Fitting a minibinder to a bacterial sugar-phosphate isomerase

How can a helix cover a patch of oily side chains while also satisfying the acids and backbone groups beside it, which water already serves well? That is the problem posed by this site on a bacterial sugar-phosphate isomerase of the RpiB/LacA/LacB family.

Target sequence: MAAHAKIYLASDHAGVELRKAVAAHIVAQGLQVVDLGPDDGSSVDYPDYGEKLAMALSDDADARGVAICGSGIGISIAVNRFPWARAALVTSAEAARLSREHNNANVIALGERLISQETALACIDAFLATDFEGGRHARRVDKLTKLSP

Starting minibinder, 64 residues: NELIREIEALAAISSEGLSASEKNKLQNKRLKVAWEIYRGLKEHPEKFTAAERARLEELAEMQQ

Modelled complex:
């Protein structure tokens, strides 16, 4: 990952607290965060924020994204509607690492209600520190891209 | 239609000699423009001429 790569964050209302903790954690490491909101806890629709995150990544090919909702499931589905995005819903640092190594995930999805903040931050660290392995995995990731319309 | 010109220009760029990062940026641009065309055809089909539609079908077949 490039030293100046931006990290885009988005959530629905159920993920606002974790999003803020993730933002602080990443900033504390000297990395650049772009927080896409929402700005408050008012009820919002996770598909809108999944789209917002995916669109930001379309303009910044080296960037990474973090998508958060209650379980992480809905927002991961929303982000994966966009062919340039590969979102992995993770509940452990090992899953976050593997999503990078094997699947070239450029977004991880987290569930505020499903994992602790400690676990979420470990997932972020693994996600941001791990390179894609390439090799046999590159062909399979290419097949994923070709499934898009 | 500006999207048609853009997708044609992107299709003409050779990836030979590009770094991994440059290839990724090119792929993202291609995917985004293709997605915008797909969305445009679905939501505002009147903005595309018959000739433009035929050209898009031709380009889509080339990417199989």
């Amino acid at each position: 990952m490039a030293a100046h790569a931006k990290i885009y964050l988005a959530s629905d209302h159920a993920g606002v607290e974790l999003r803020k903790a993730v933002a602080a954690h990443i900033v504390a490491q000297g990395l650049q965060v772009v927080d896409l909101g929402p700005d408050d806890g008012s009820s919002v629709d996770y598909p809108d924020y999944g789209e917002k995150l995916a669109m930001a990544l379309s303009d910044d090919a080296d960037a990474r994204g973090v998508a958060i909702c209650g379980s992480g499931i809905g927002i991961s589905i929303a982000v994966n509607r966009f062919p340039w995005a590969r979102a992995a819903l993770v509940t452990s640092a090992e899953a976050a690492r593997l999503s990078r190594e094997h699947n070239n995930a450029n977004v991880i999805a987290l569930g505020e209600r499903l994992i602790s903040q400690e676990t979420a931050l470990a997932c972020i660290d693994a996600f941001l520190a791990t390179d894609f392995e390439g090799g046999r995995h590159a062909r399979r990731v290419d097949k994923l891209t070709k499934l898009s319309p | 239609n500006e999207l048609i010109r853009e997708i044609e220009a992107l299709a003409a760029i050779s990836s030979e000699g590009l770094s991994a990062s440059e290839k990724n940026k090119l792929q993202n641009k291609r995917l985004k423009v293709a997605w915008e065309i797909y969305r445009g055809l679905k939501e505002h089909p009147e903005k595309f001429t018959a000739a433009e539609r035929a050209r898009l079908e031709e380009l889509a077949e080339m990417q199989q």

The binder meets the site with its second helix. Its Leu31 and Trp35 lie on a largely nonpolar patch formed by the target's Met55, Phe82, Pro83, Trp84 and Thr145, while its Ser21, Asn24, Lys25 and Asn28 face the target loop carrying Ala61 and Asp62.

Every structure and change in binding here is computed, not measured. Each variant is made from, and compared with, the best binder so far, called the template.

Could you say whether the binder attaches better after Lys25Asp/Leu31Met? Lys25 rests on the target's Ala61, and Leu31 on its Pro83, Trp84 and Thr145.

Prediction: No, it attaches less well. The variant cannot be placed reliably on the target. A new acid near the target's Asp62 may be repelled, but either mutation could be responsible.

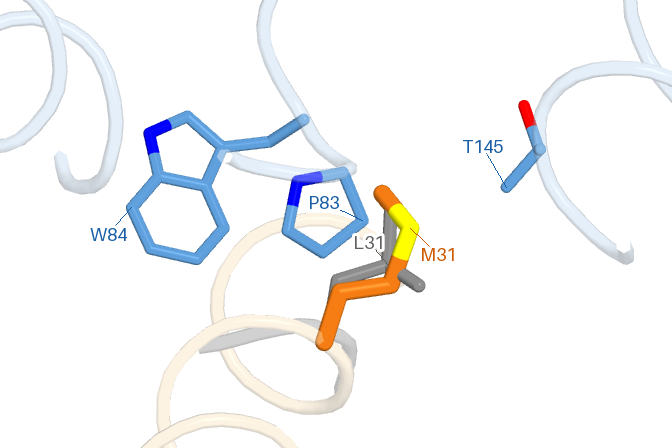
Leu31Met, with the old side chain in gray, the new one in orange, and target Pro83, Trp84 and Thr145 in blue. Only one of the repeated predictions is pictured each time, with dashes for its possible hydrogen bonds; the text counts only contacts that most of the models share.

Does the Lys32Ser/Tyr38Leu variant hold on more tightly? Lys32 touches the target's Ser58 and Trp84 and forms a salt bridge with Asp59, while Tyr38 lies against target Pro149.

Prediction: Seemingly not; its grip loosens. No dependable complex emerges. Serine lacks lysine's reach and charge, a plausible cost, though losing the tyrosine ring may also matter.

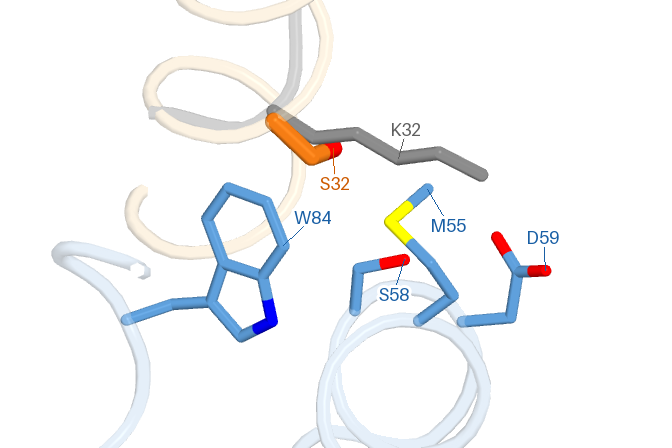
Lys32Ser beside target Met55, Ser58, Asp59 and Trp84.

Is Leu31Ile/Tyr38Asn worth pursuing for binding? Leu31 sits against the target's Pro83, Trp84 and Thr145, and Tyr38 against its Pro149.

Prediction: Not for binding, which is about unchanged. The variant's placement is uncertain, so contacts cannot explain why the pair is tolerated.

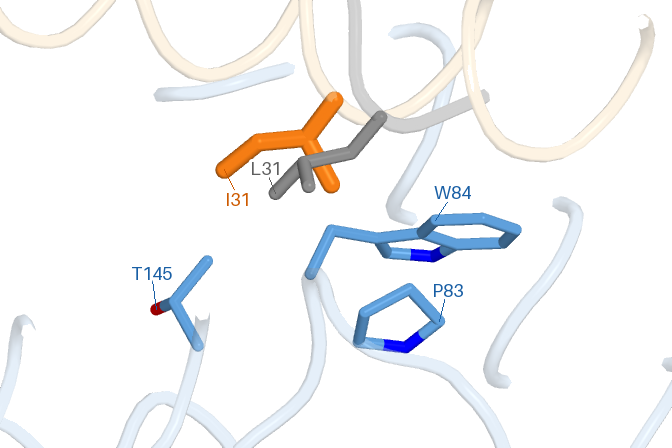
Leu31Ile with target Pro83, Trp84 and Thr145.

Does the binder attach better after Leu31Lys/Tyr38Leu? These replace the same leucine on the target's nonpolar patch and the tyrosine on its Pro149.

Prediction: No, it attaches less well, and the starting design remains the template. There is no trustworthy bound structure. Burying a charge against proline and tryptophan is probably costly, but that effect cannot be separated from Tyr38Leu.

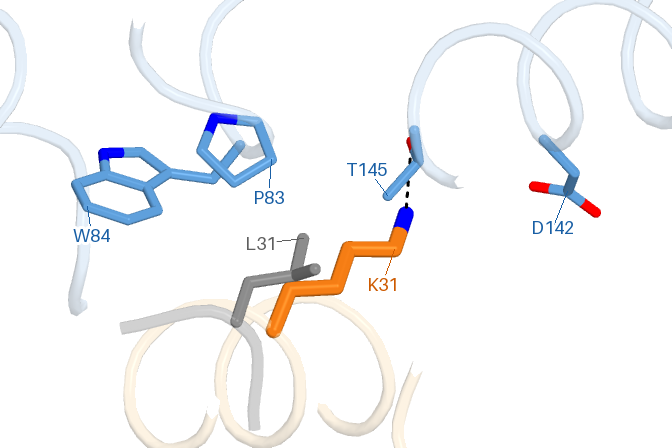
Leu31Lys near target Pro83, Trp84, Asp142 and Thr145.

Does the Asn28Val variant hold the target more tightly? Asn28 touches only the target's Ala61.

Prediction: Seemingly yes, by a large margin, and it becomes the template. Val28 nestles against the target's Ser58, Ala61 and Trp84. Elsewhere, binder Asn24 gains a hydrogen bond to target Asp62, while binder Lys32 loses its salt bridge to Asp59. The compact, branched valine probably fills a shallow hollow that the polar amide fits poorly.

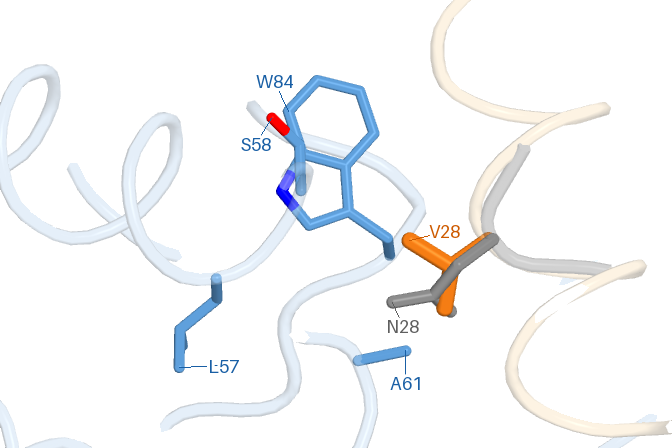
Asn28Val among target Leu57, Ser58, Ala61 and Trp84.

Is Lys32Gln worth pursuing? In this template, Lys32 lies along the target's Met55, Ser58 and Trp84 and hydrogen-bonds to Ser58.

Prediction: No, it binds worse. Gln32 still touches Ser58 and Trp84 but loses Met55 and the hydrogen bond. A longer, positive side chain likely suits this spot beside the target's acidic Asp59, even without a steady salt bridge.

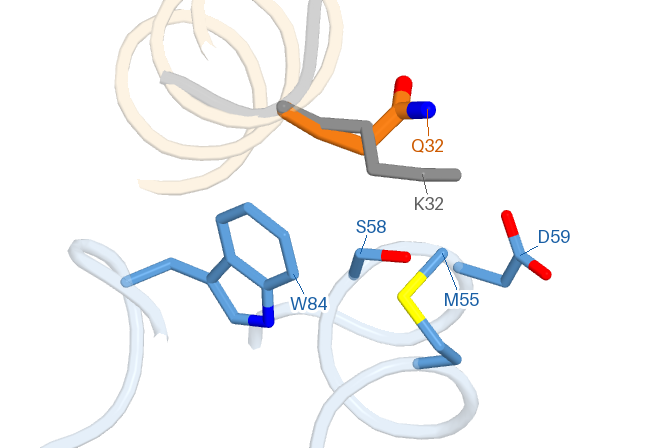
Lys32Gln with target Met55, Ser58, Asp59 and Trp84.

Could you say whether Lys25Tyr/Gln27Leu improves attachment? Lys25 leans on the target's Ala61, while Gln27 only grazes its Asp142 and Thr145.

Prediction: No, the binder attaches far less well, and how it would sit is unclear. Both mutations put greasier groups near target acids, and one removes a positive charge, which may explain the loss.

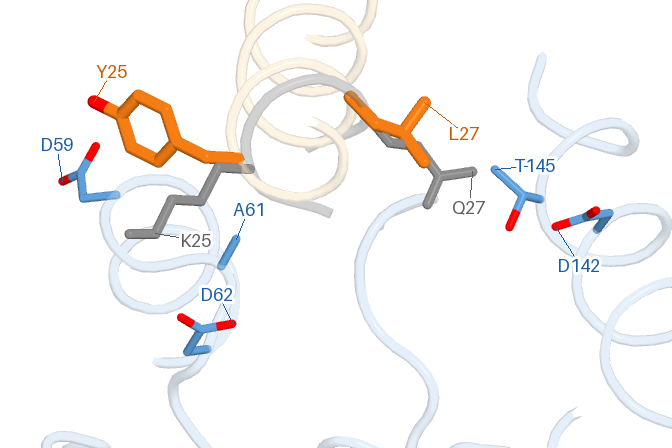
Lys25Tyr/Gln27Leu with target Asp59, Ala61, Asp62, Asp142 and Thr145.

Does the Val28Ile variant grip more tightly? Val28 sits between the target's Ser58, Ala61 and Trp84.

Prediction: Seemingly not; its hold loosens. Ile28 touches the same residues, and binder Lys32 regains its salt bridge to target Asp59, but binder Ser21 and Asn24 both lose their hydrogen bonds to target Asp62. One extra carbon may be enough to nudge the helix away from the loop.

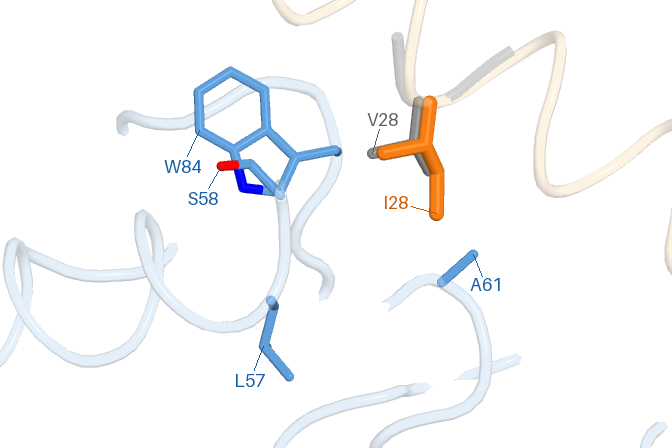
Val28Ile among target Leu57, Ser58, Ala61 and Trp84.

Is Val28Glu worth pursuing for binding? It exchanges that same valine, set against the target's Ser58, Ala61 and Trp84, for an acid.

Prediction: No, it binds far worse, with no convincing bound arrangement. Glutamate is probably too long for the hollow, and it would bring negative charge close to the target's Asp59, Asp60 and Asp62.

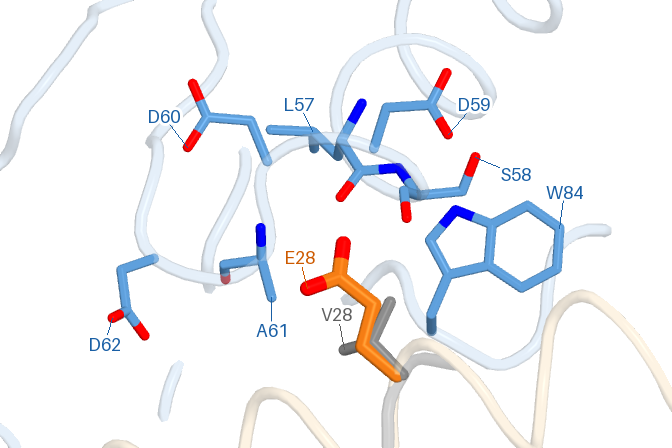
Val28Glu, laid onto the template's pose, with target Ser58, Asp59, Asp60, Ala61, Asp62 and Trp84.

Does the binder attach better after Lys32Arg/Tyr38Lys? Lys32 contacts the target's Met55, Ser58 and Trp84, with a hydrogen bond to Ser58, and Tyr38 rests on target Pro149.

Prediction: Yes, it attaches better, and both mutations enter the template. Arg32 keeps the lysine's contacts and adds a salt bridge with target Asp59, while Lys38 still touches Pro149. Arginine's broad charged tip plausibly reaches Ser58 and Asp59 together more easily, although either mutation may contribute.

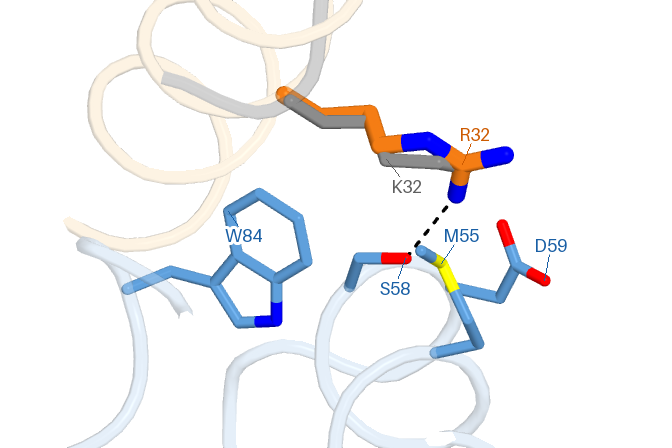
Lys32Arg beside target Met55, Ser58, Asp59 and Trp84.

Does Val28Asn/Arg32Lys, which restores two starting residues, hold on more tightly? Val28 touches the target's Ser58, Ala61 and Trp84, while Arg32 lies on its Met55 and Trp84 and bonds with Ser58 and Asp59.

Prediction: Seemingly not; its grip loosens greatly. Asn28 keeps Ala61 and hydrogen-bonds to the backbone of target Leu57, but leaves Ser58 and Trp84. Lys32 retains the polar bonds and loses Met55. Binder Asn24 also loses its hydrogen bonds to target Ala61 and Asp62. The new backbone bond apparently cannot repay these combined losses.

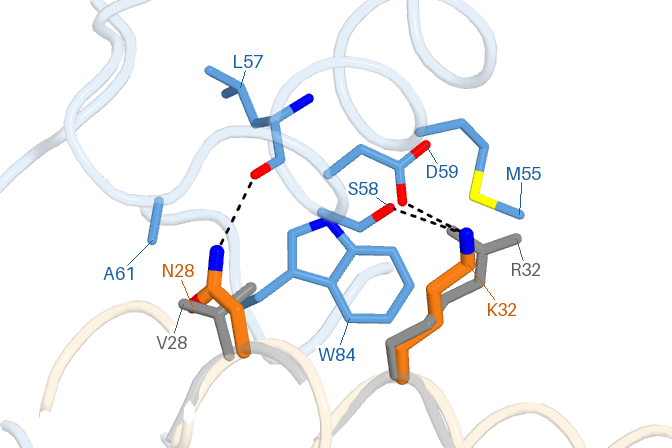
Val28Asn/Arg32Lys with target Met55, Leu57, Ser58, Asp59, Ala61 and Trp84.

Is the Lys25Glu/Arg32Leu variant worth pursuing? Lys25 touches the target's Ala61, and Arg32 spans its Met55, Ser58, Asp59 and Trp84.

Prediction: No, it binds far worse. Its contacts cannot be read with confidence, but removing two positive charges and adding a negative one likely suits this acidic surface badly.

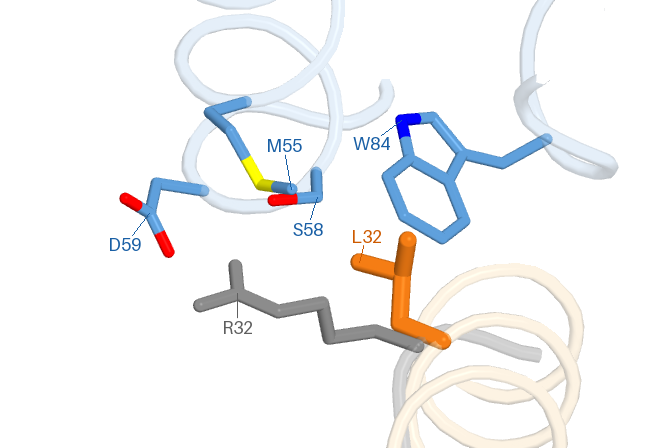
Arg32Leu, laid onto the template's pose, with target Met55, Ser58, Asp59 and Trp84.

Could you say whether attachment improves after Ser21Tyr/Val28Met? Ser21 hydrogen-bonds to the target's Asp62, and Val28 occupies the hollow between its Ser58, Ala61 and Trp84.

Prediction: No, it weakens sharply. Tyr21 touches Asp62 without a hydrogen bond, Met28 keeps Ala61 and Trp84 but loses Ser58, and binder Asn24 lets go of Asp62. Either larger side chain could be disturbing the close approach that these hydrogen bonds need.

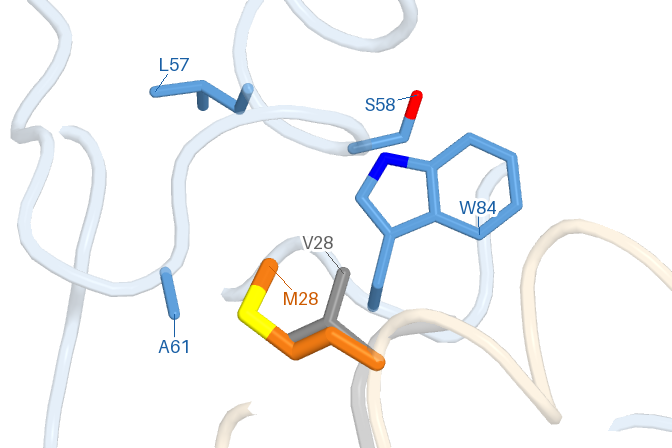
Val28Met among target Leu57, Ser58, Ala61 and Trp84.

Does Lys25His/Gln27Arg hold the target more tightly? Lys25 lies on the target's Ala61, and Gln27 just brushes its Asp142.

Prediction: Seemingly not; its grip stays similar, and the template is kept. His25 touches target Ala61 and Asp62, and Arg27 forms a salt bridge with Asp142. The added contacts bring no evident gain, perhaps because an exposed ion pair does little more than replace interactions with water.

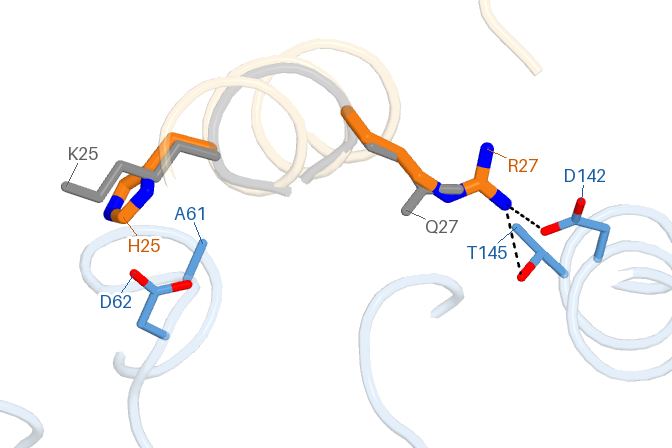
Lys25His/Gln27Arg with target Ala61, Asp62, Asp142 and Thr145.

Is Ser21Ala/Val28Leu worth pursuing for binding? The Ser21 hydroxyl bonds to the target's Asp62, while Val28 meets its Ser58, Ala61 and Trp84.

Prediction: No, it binds worse. Leu28 keeps valine's partners and also reaches target Asp59 and Asp60, but Ala21 makes no lasting contact. Binder Asn24 loses its hydrogen bonds to the loop, and binder Lys25 leaves Ala61. Leucine's bulk, the missing hydroxyl or both may unseat this end of the helix.

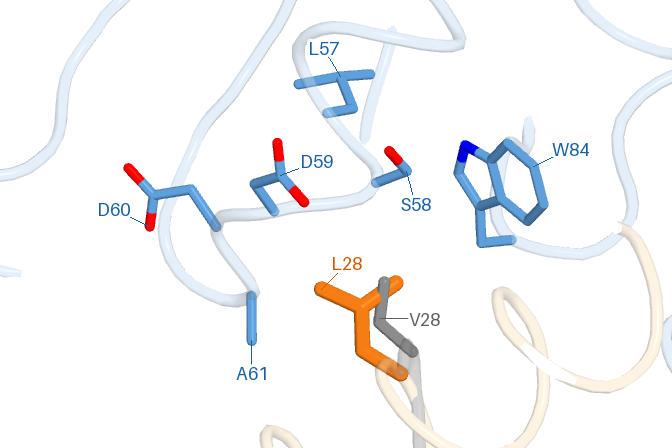
Val28Leu with target Leu57, Ser58, Asp59, Asp60, Ala61 and Trp84.

Does the binder attach better after Val28Thr/Gln63Met? Val28 contacts the target's Ser58, Ala61 and Trp84, whereas Gln63, in the binder's third helix, has no regular partner on the target.

Prediction: Yes, it attaches better, and this variant becomes the template. Thr28 touches the same residues and Met63 makes no steady contact, so the contacts do not explain the gain or show which mutation supplies it. Threonine probably fits because it closely matches valine's size and branching.

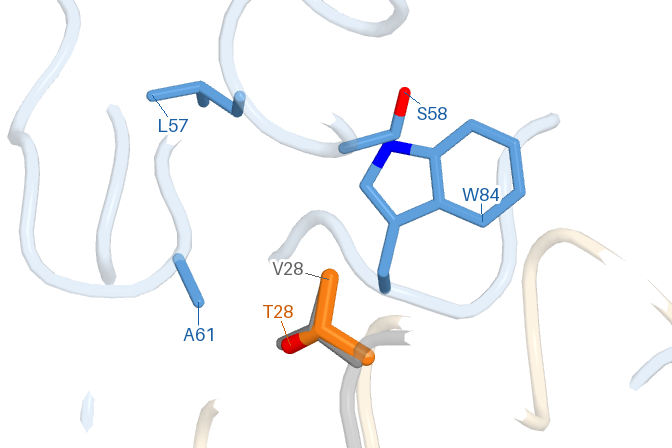
Val28Thr among target Leu57, Ser58, Ala61 and Trp84.

Does the Arg32Gln variant hold on more tightly? Arg32 now rests on the target's Ser58 and Trp84, hydrogen-bonds to Ser58 and pairs with Asp59.

Prediction: Seemingly not; its grip loosens. Gln32 stays against Ser58 and Trp84 but makes neither the hydrogen bond nor the salt bridge. As with Lys32Gln, the loss suggests that charge and reach matter here.

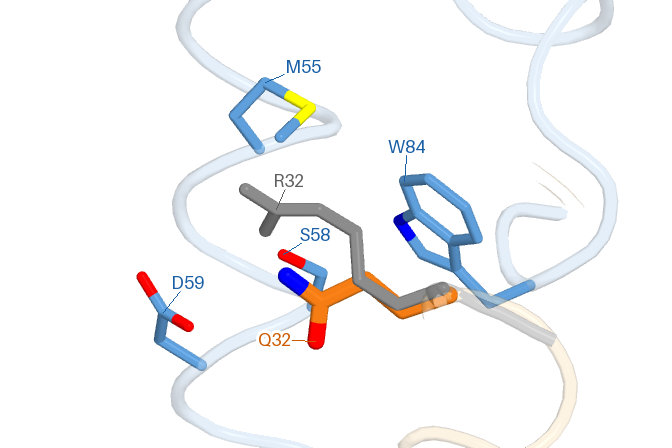
Arg32Gln beside target Met55, Ser58, Asp59 and Trp84.

The best design overall carries Asn28Thr/Lys32Arg/Tyr38Lys/Gln63Met. It is predicted to bind far better than the start, with a confidently modelled interface.

Final sequence: NELIREIEALAAISSEGLSASEKNKLQTKRLRVAWEIKRGLKEHPEKFTAAERARLEELAEMMQ

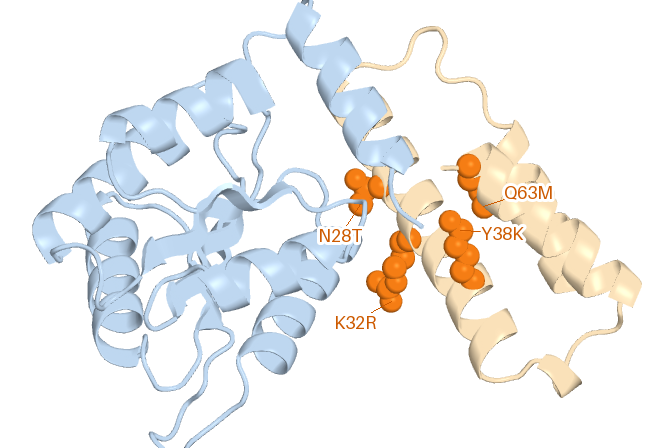
The whole final complex, with the target in pale blue, the binder in pale orange and side chains that differ from the start as orange spheres.

What does this target want from a binder? The predictions favor, most clearly, a small side chain branched at its first carbon, valine or threonine, at binder position 28, against the target's Ser58, Ala61 and Trp84. At binder position 32 they favor a long, positive side chain, arginine in the best design, that can lie on target Trp84 while bonding with Ser58 and Asp59.

The favored designs also keep small polar residues, Ser21 and Asn24, hydrogen-bonded to the target loop, and nonpolar Leu31 and Trp35 on the patch around target Pro83 and Trp84, although Asn24 and Trp35 are never varied. At the edge, binder Lys38 and Gln64 hydrogen-bond to the backbones of target Pro149 and Ser148, respectively, in the final model.

The predictions argue against asparagine, glutamate or anything bulkier than valine at binder position 28, and against a neutral residue at 32. Less certainly, because those mutations come only in pairs, they disfavor an acid at 25, a charge at 31 and the loss of serine at 21.